# Binding a RES domain-containing protein from Pseudomonadota

Target sequence: MLERDPELLEQLEGYELKPFRASAYRVAWEGRNPFQGSSGKRGRWNSPEGQFEILNMCLVSEGADAEFSAFWSLFEQRPEKPAQNHELEVELQKVVELSADDLARLGVDMAEFGSRNYSRTQEIADALNYLGCDGLIVPSPRHDGRNLVVFMQNVAKDCKMELKCSRAFKWPD

Starting binder sequence: MEDLVEKIKDMTLKEAVKELIKAFYIISGESEEDEFLDGVMFLKKNYPDVDLDEAFEEIRESENLKGVKFSFKIKE

A model of the two together, with the target as the first chain:
């Protein structure tokens, strides 16, 4: 059973929570619900125990293209399936922003930030979800911009997430 | 509750490839991507003499699945 680090909780409580309302961007295969999050245990900002759902988005459109294509670049042939880059209007009330310097101070090995070693980032996400944050803004491991991670169970019922428009995803080569 | 590899480790190759196809369709983030990749790697390790792309096409055709063409071959 994972126990939360009390020092981490104290550090995180020191950060300002801010409302957020802006566009964020997410690529999904054609026909998929772009608001479908992940309750898995193996992503950078997921619960290590699979206890909550996140939705990961980019704050810039080209960032979503970069993040989507990065995984499929591991394969010799990308899937022959259309995808769309969706602009989503996102409203949240309790968003924390953690810069690269903040993450380093919180114990993230930033030299390994793009790797599949997610142990500390998952602890941070778990602590923020426990503390009631509904969003986290962090650097992207895949492009120069920032990501917005939504803690789906913490989003207030009167906050809205709406699909604004979509464009065809284009592979970046 | 376990990852994709735990699910497929006791399956036949045909059953495991079907699970990979299902996993592909439900990828929604890094967690599911990581599980899909590990599933591919597991099958490549345990069936080194089998062309997984050929197995996939055979199953897609025989099961009349509406799917996407892709390769399980990871870049060197």
């Amino acid at each position: 059973m994972l126990e939360r680090d009390p020092e981490l909780l104290e550090q995180l409580e020191g950060y300002e929570l801010k409302p957020f309302r802006a566009s964020a961007y997410r690529v999904a295969w054609e026909g998929r619900n772009p608001f479908q999050g992940s309750s898995g245990k193996r992503g950078r900002w997921n619960s290590p125990e699979g206890q909550f759902e996140i939705l990961n988005m980019c704050l810039v459109s080209e960032g979503a293209d970069a993040e989507f294509s990065a995984f499929w670049s591991l394969f010799e042939q990308r899937p022959e399936k259309p995808a769309q880059n969706h602009e989503l209007e996102v409203e949240l009330q309790k968003v924390v922003e953690l810069s690269a310097d903040d993450l380093a101070r919180l114990g993230v090995d930033m030299a390994e930030f793009g790797s599949r070693n997610y142990s500390r980032t998952q602890e941070i996400a778990d602590a923020l979800n426990y503390l009631g944050c509904d969003g986290l803004i962090v650097p992207s491991p895949r492009h120069d911009g920032r990501n917005l991670v939504v803690f789906m169970q913490n989003v207030a019922k009167d906050c809205k997430m709406e699909l604004k428009c979509s464009r065809a995803f284009k592979w970046p080569d | 509750m376990e990852d994709l590899v735990e699910k497929i480790k006791d399956m036949t190759l045909k059953e495991a490839v079907k699970e990979l196809i299902k996993a592909f369709y439900i990828i929604s983030g890094e967690s599911e991507e990581d599980e899909f990749l590990d599933g591919v790697m597991f099958l490549k390790k345990n069936y080194p003499d089998v062309d997984l792309d050929e197995a996939f096409e055979e199953i897609r055709e025989s099961e009349n699945l509406k799917g996407v063409k892709f390769s399980f071959k990871i870049k060197e």

All structures here, and all verdicts on whether binding rises, falls or holds, are computed rather than measured.

## Helix 3 and the flanking loops

Binder E30 forms a salt bridge and a backbone hydrogen bond with target R44, while binder I74 rests on target F75. Does predicted binding rise after E30Q+I74Y?

No, it falls. Q30 moves to target N56 and E67, and Y74 to target L74. Losing the charge pair may contribute, but the mutations are not tested separately.

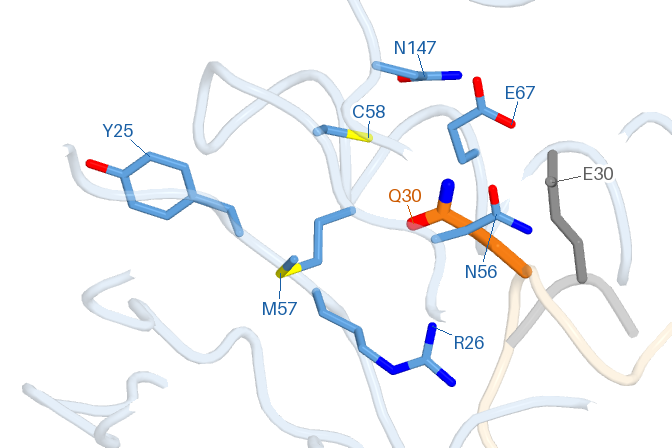
E30Q near target N56 and E67, with the old side chain gray, the new one orange and target residues blue. The close-ups each come from a single predicted structure, whose polar contacts are dashed; only those that persist from model to model count as bonds in the text.

In helix 3, binder S31 hydrogen-bonds to the backbone of target K41 and R42, and binder E33 lies against target F71. Is S31P+E33D predicted to outperform the parent, the best design so far?

No, they perform alike. The binder shifts, P31 only grazes target R32, and D33 hydrogen-bonds to target W29 and W72. These new bonds may offset the lost ones.

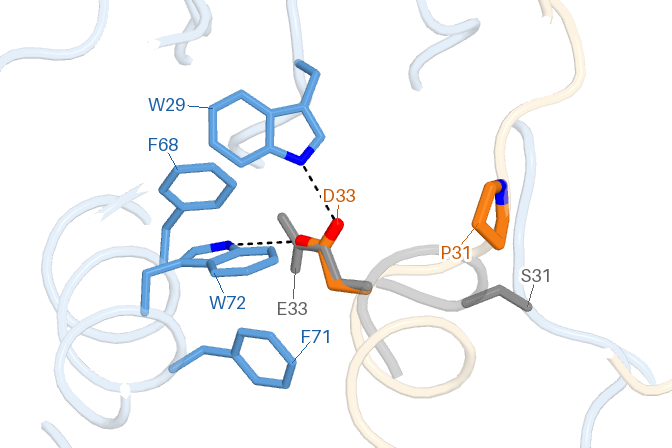
S31P+E33D with target W29, F71 and W72.

Binder E32 hydrogen-bonds to target S38, and binder F36 nestles against target F71, W72 and F75. Is predicted binding preserved in E32R+F36D?

No, it is greatly reduced, and no reliable complex emerges. Aspartate probably suits the aromatic patch poorly, and arginine adds positive charge beside an already basic target loop.

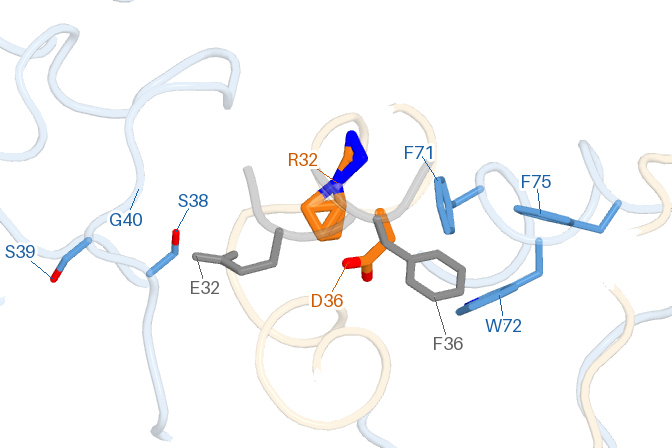
E32R+F36D laid onto the parent's pose, with target S38, F71, W72 and F75.

Binder loop residues I27 and I74 touch target W72 and F75, respectively, while binder S28 hydrogen-bonds with target R26 and G37. How does I27Y+S28Y+I74Y change predicted binding?

It erodes binding severely. Y74 stays on target F75, but Y27 finds no stable partner and Y28 moves to target K81. The loop at 27 and 28 may lack room for large rings.

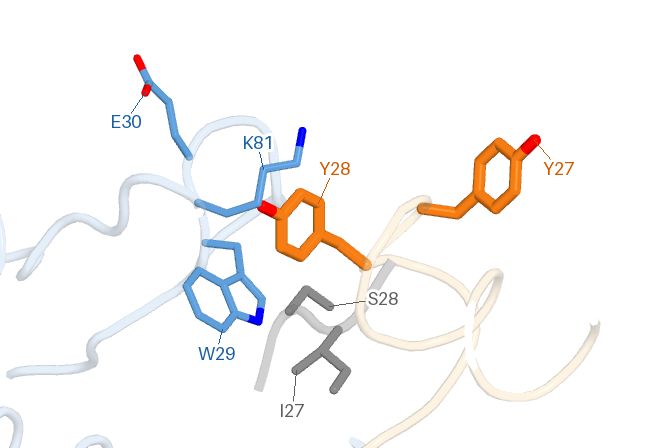
I27Y+S28Y with target W29, E30 and K81.

Binder S31 and E35 both touch target R42, and binder I74 meets target F75. With S31Y+E35N+I74L, would predicted binding suffer?

No, it would hold steady. Y31 loses steady contact and N35 only brushes target R42, but L74 spans target L74 and F75. A new hydrogen bond from binder D34 to target Y118 may also compensate.

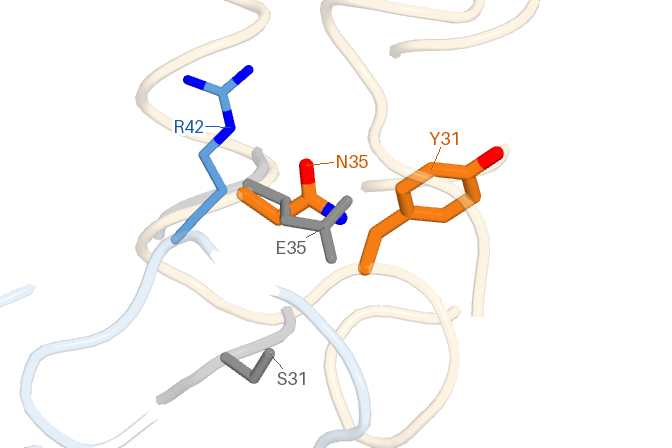
S31Y+E35N with target R42.

## Around the target's arginines

Binder E30 pairs with target R44, binder D34 pairs with target R42 and R116, and binder E35 leans on R42. Does predicted binding rise after E30Y+D34E+E35Q?

No, it falls. Y30 hydrogen-bonds to target E67, and Q35 stays on target R42. E34 keeps the bridge to target R116 and reaches Y118, but no longer bridges to R42. Weaker pairing with the arginines is a possible cause.

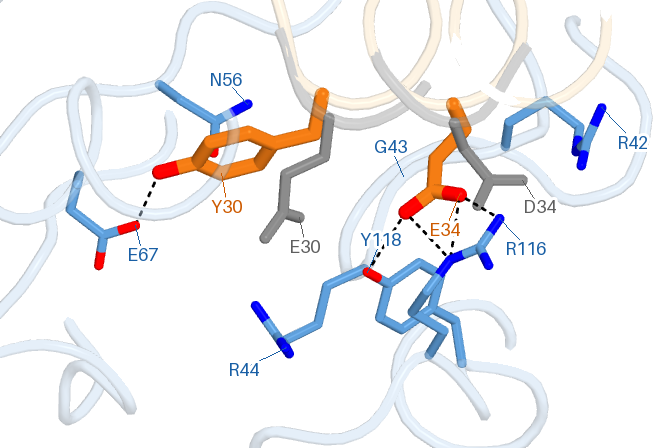
E30Y+D34E with target R42, R44, E67, R116 and Y118.

Binder E33 contacts target F71, and binder loop residue V68 contacts target K81. Is E33I+V68N predicted to outperform the parent?

No, it underperforms. I33 covers target F71 and W72, and N68 hydrogen-bonds to the backbone of target E80. These gains apparently fail to repay the hydrogen bonds lost at binder S28 and E30.

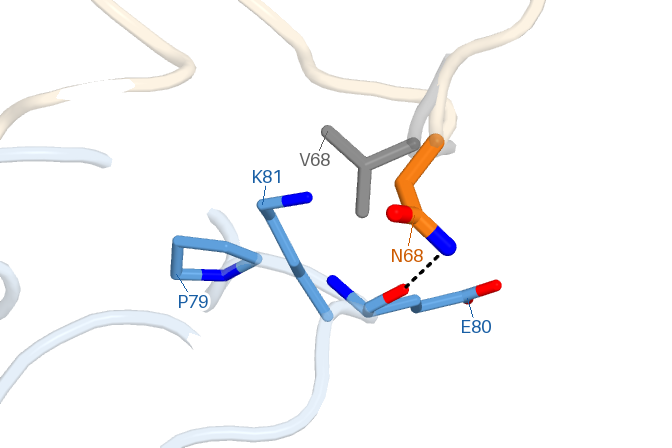
V68N with target P79, E80 and K81.

Binder D38 forms salt bridges with target R42 and R116, while binder I59, in helix 4, has no lasting target contact. Is predicted binding preserved in D38N+I59V?

It is preserved and improved, and this mutant becomes the parent. N38 only skims target R42 and V59 stays off the interface, while binder F24 gains a backbone hydrogen bond to target W29. The bridges seem dispensable, perhaps because binder D34 already engages the same arginines.

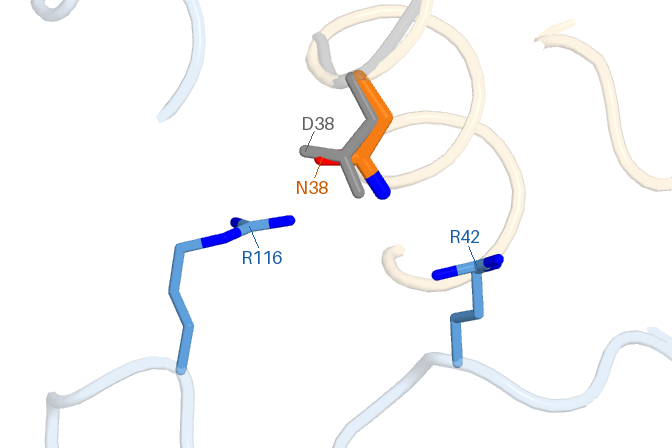
D38N with target R42 and R116.

Binder S31 bonds to the backbone of target K41 and R42, binder K44 has no steady partner, and binder I74 sits on target F75. How does S31A+K44N+I74L change predicted binding?

It erodes binding. A31 fits against target G40 and R42 without hydrogen bonds, N44 stays clear, and L74 touches target L74 and F75. The missing hydroxyl may matter, although earlier mutants lost it without a net cost.

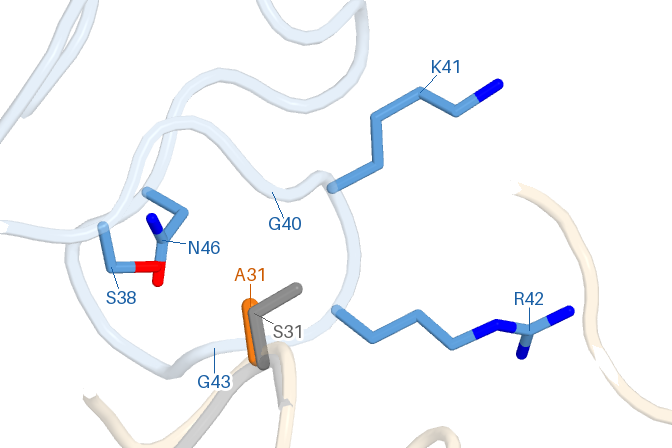
S31A with target G40, K41 and R42.

Binder E30, S31 and D34 hold the target's K41–R44 loop, with D34 also reaching target R116. With E30L+S31D+D34Y, would predicted binding suffer?

Yes, it would. The binder shifts: L30 meets target E67 and F71, D31 pairs with target R26, and Y34 lies on target R42 and F71. Dismantling so much of the polar network probably costs more than these contacts return.

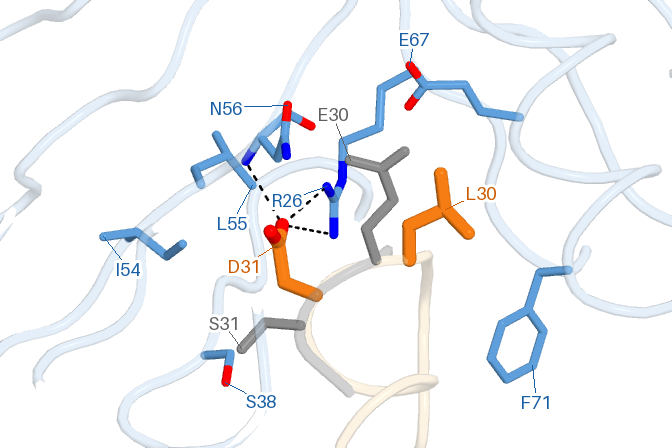
E30L+S31D with target R26, N56, E67 and F71.

## The aromatic patch and its rim

Binder F36 sits among target F71, W72 and F75, while binder V68 and F72 lightly touch target K81 and F75, respectively. Does predicted binding rise after F36L+V68I+F72Y?

No, it falls sharply, and the binder's placement is uncertain. Leucine is hydrophobic but lacks a flat ring, so the patch may need aromatic shape. The accompanying mutations could also contribute.

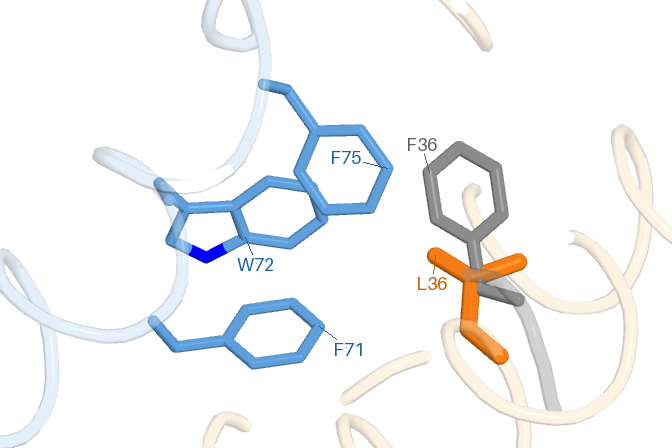
F36L with target F71, W72 and F75.

Binder E32 bonds to target S38, and binder K73 makes a backbone hydrogen bond with target E76. Is E32R+K73T predicted to outperform the parent?

No, it underperforms by a wide margin. T73 keeps the backbone bond, but the binder's new arginine approaches target R32, and binder F24 leaves target W29. Charge repulsion is a likely cause, consistent with the earlier E32R mutant.

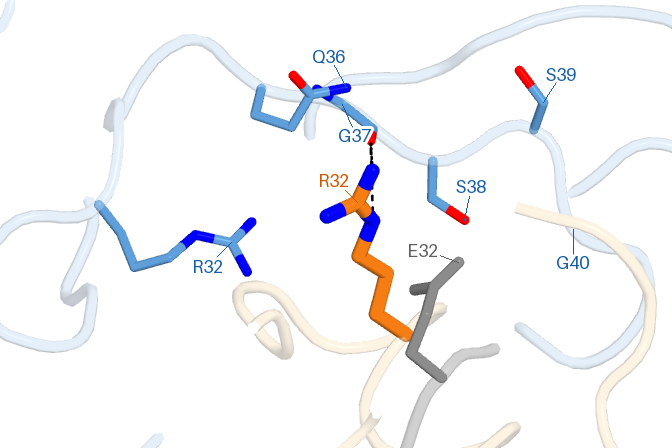
E32R with target R32, Q36 and S38.

Binder F24, in helix 2, packs against target W29, W72, P79 and K81, while binder K75 runs along target S73–E76. Is predicted binding preserved in F24M+K75V?

No, it is much reduced, with no dependable pose. Flexible methionine may fill the tryptophan-lined site poorly, and short valine may cover less surface than lysine. Either could be responsible.

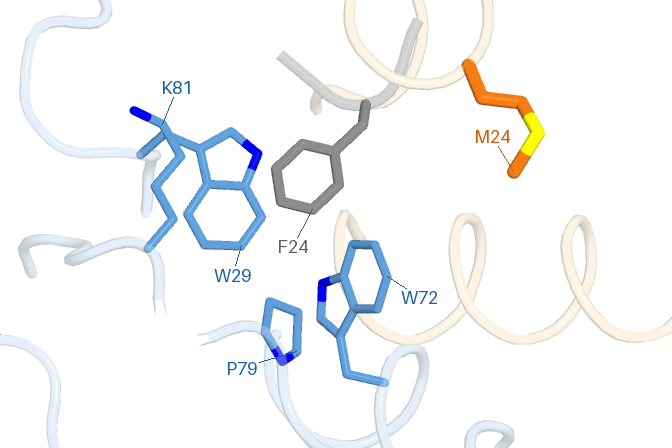
F24M laid onto the parent's pose, with target W29, W72, P79 and K81.

Binder I26 makes a backbone hydrogen bond to target R32, binder S31 bonds to target K41 and R42, and binder D34 bridges target R42 and R116. How does I26G+S31Y+D34N change predicted binding?

It erodes binding heavily. The pose shifts, leaving G26 and N34 with only glancing contacts and Y31 bonded through its backbone to target R32. Since S31Y was tolerated before, glycine loosening helix 2 is one plausible cause.

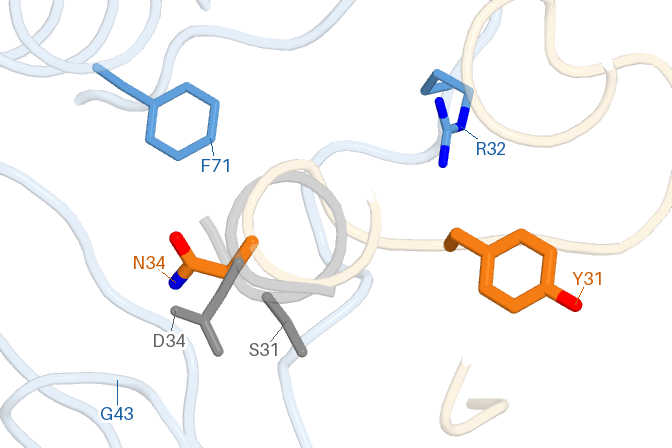
S31Y+D34N with target R32, G43 and F71.

## Helices 2 and 3

Binder Y25 rests on target K81, and binder D34 is charge-paired with target R42 and R116. With Y25N+D34N, would predicted binding suffer?

No, it would improve, and this mutant becomes the parent. N25 hydrogen-bonds to target K81, and N34 to target R116 and the R42 backbone. Neutral amides seem to suit these sites, so the previous mutant's decline probably involved the companions of D34N.

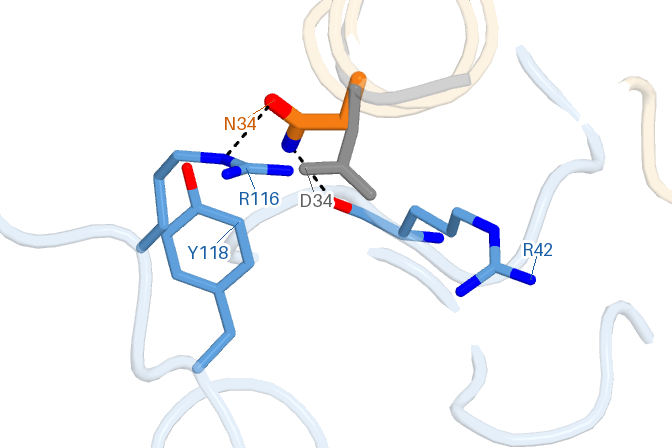
D34N with target R42, R116 and Y118.

Binder I26 touches target R32, binder E30 pairs with target R44, and binder F70 lies on target W72, F75 and P79. Does predicted binding rise after I26R+E30F+F70Y?

No, it stays flat. R26 hardly reaches target R32, F30 moves to target N56 and E67, and Y70 disengages. Binder F36 and F72 gain aromatic contacts that may compensate, so the E30 salt bridge appears replaceable in some settings.

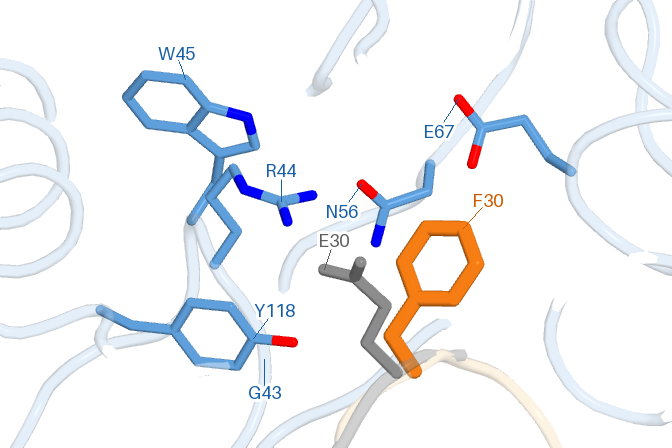
E30F with target R44, N56, E67 and Y118.

Binder E33 lies on target F71, while binder V17 and F56, in helices 2 and 4, have no regular target contact. Is V17I+E33Q+F56Q predicted to outperform the parent?

Yes, and it becomes the parent. Q33 stays on target F71, I17 and Q56 remain off the interface, and binder F36 and L37 gain contact with target F75. Removing a charge beside the aromatic patch may help, as may changes within the binder's fold.

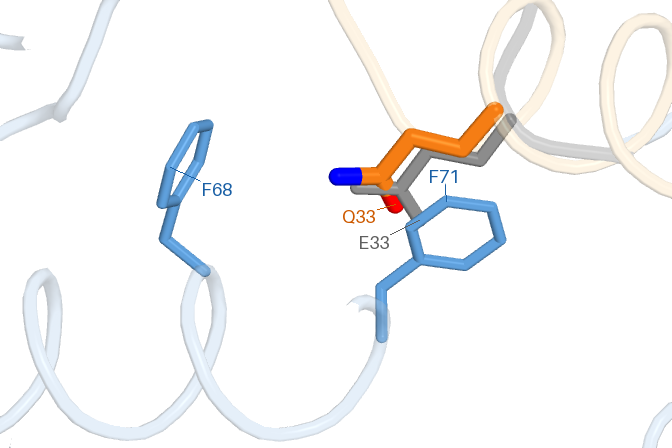
E33Q with target F68 and F71.

Binder N34 hydrogen-bonds to target R42 and R116, and binder F36 contacts target F71, W72 and F75. Is predicted binding preserved in N34E+F36R?

No, it drops steeply. The binder shifts, and although E34 bridges to target R116, R36 keeps only target F71. Binder F24 also leaves target W29, P79 and K81. Losing the ring at 36 is the likeliest cause, as in the other F36 mutants.

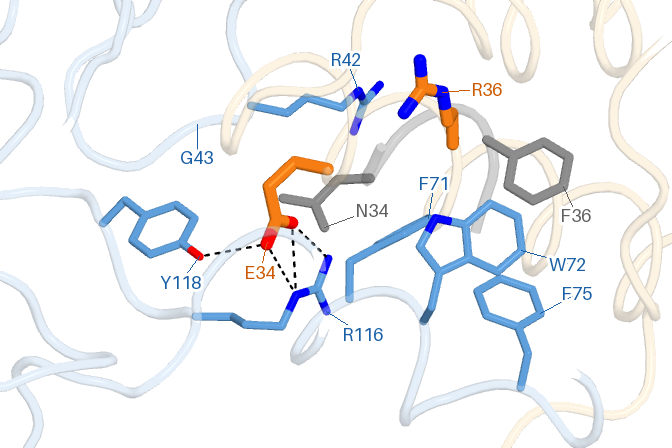
N34E+F36R with target R42, F71, W72, F75 and R116.

## What the target wants

The best design carries V17I+Y25N+E33Q+D34N+D38N+F56Q+I59V. It has a confidently modelled interface and is predicted to bind far better than the start.

Its sequence: MEDLVEKIKDMTLKEAIKELIKAFNIISGESEQNEFLNGVMFLKKNYPDVDLDEAQEEVRESENLKGVKFSFKIKE

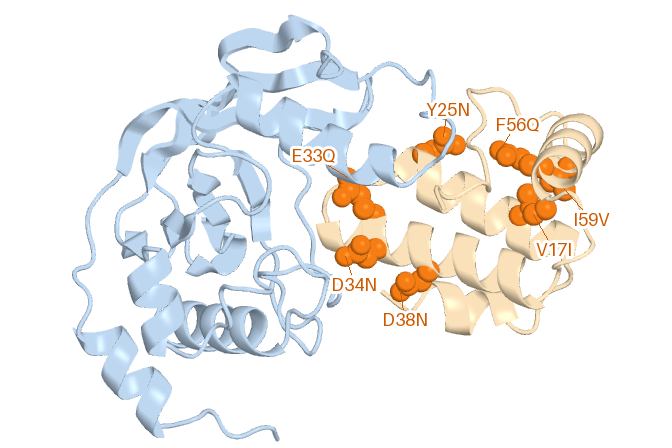
The whole final complex, with the target pale blue, the binder pale orange and side chains that differ from the start as orange spheres.

The predictions favor phenylalanine at binder 36, against target F71, W72 and F75, and at binder 24, against target W29 and W72. Binder L37, V40 and I74 extend the hydrophobic cover over target F75, while binder K73 and K75 add backbone hydrogen bonds alongside.

On the polar side, they favor small residues at binder 28 and 31 that bond to the target's backbone, and glutamate at 30 and 32, though 30 and 31 sometimes tolerate change. The target's basic residues do not all need acidic partners: asparagine serves at binder 25, 34 and 38. Glutamine suits binder 33, beside target F71.

The predictions argue against replacing binder F24 or F36, or placing arginine at 32, tyrosines at 27 and 28, or glycine at 26. Because the mutations came in groups, these preferences are inferences, best supported at binder 36 and 32.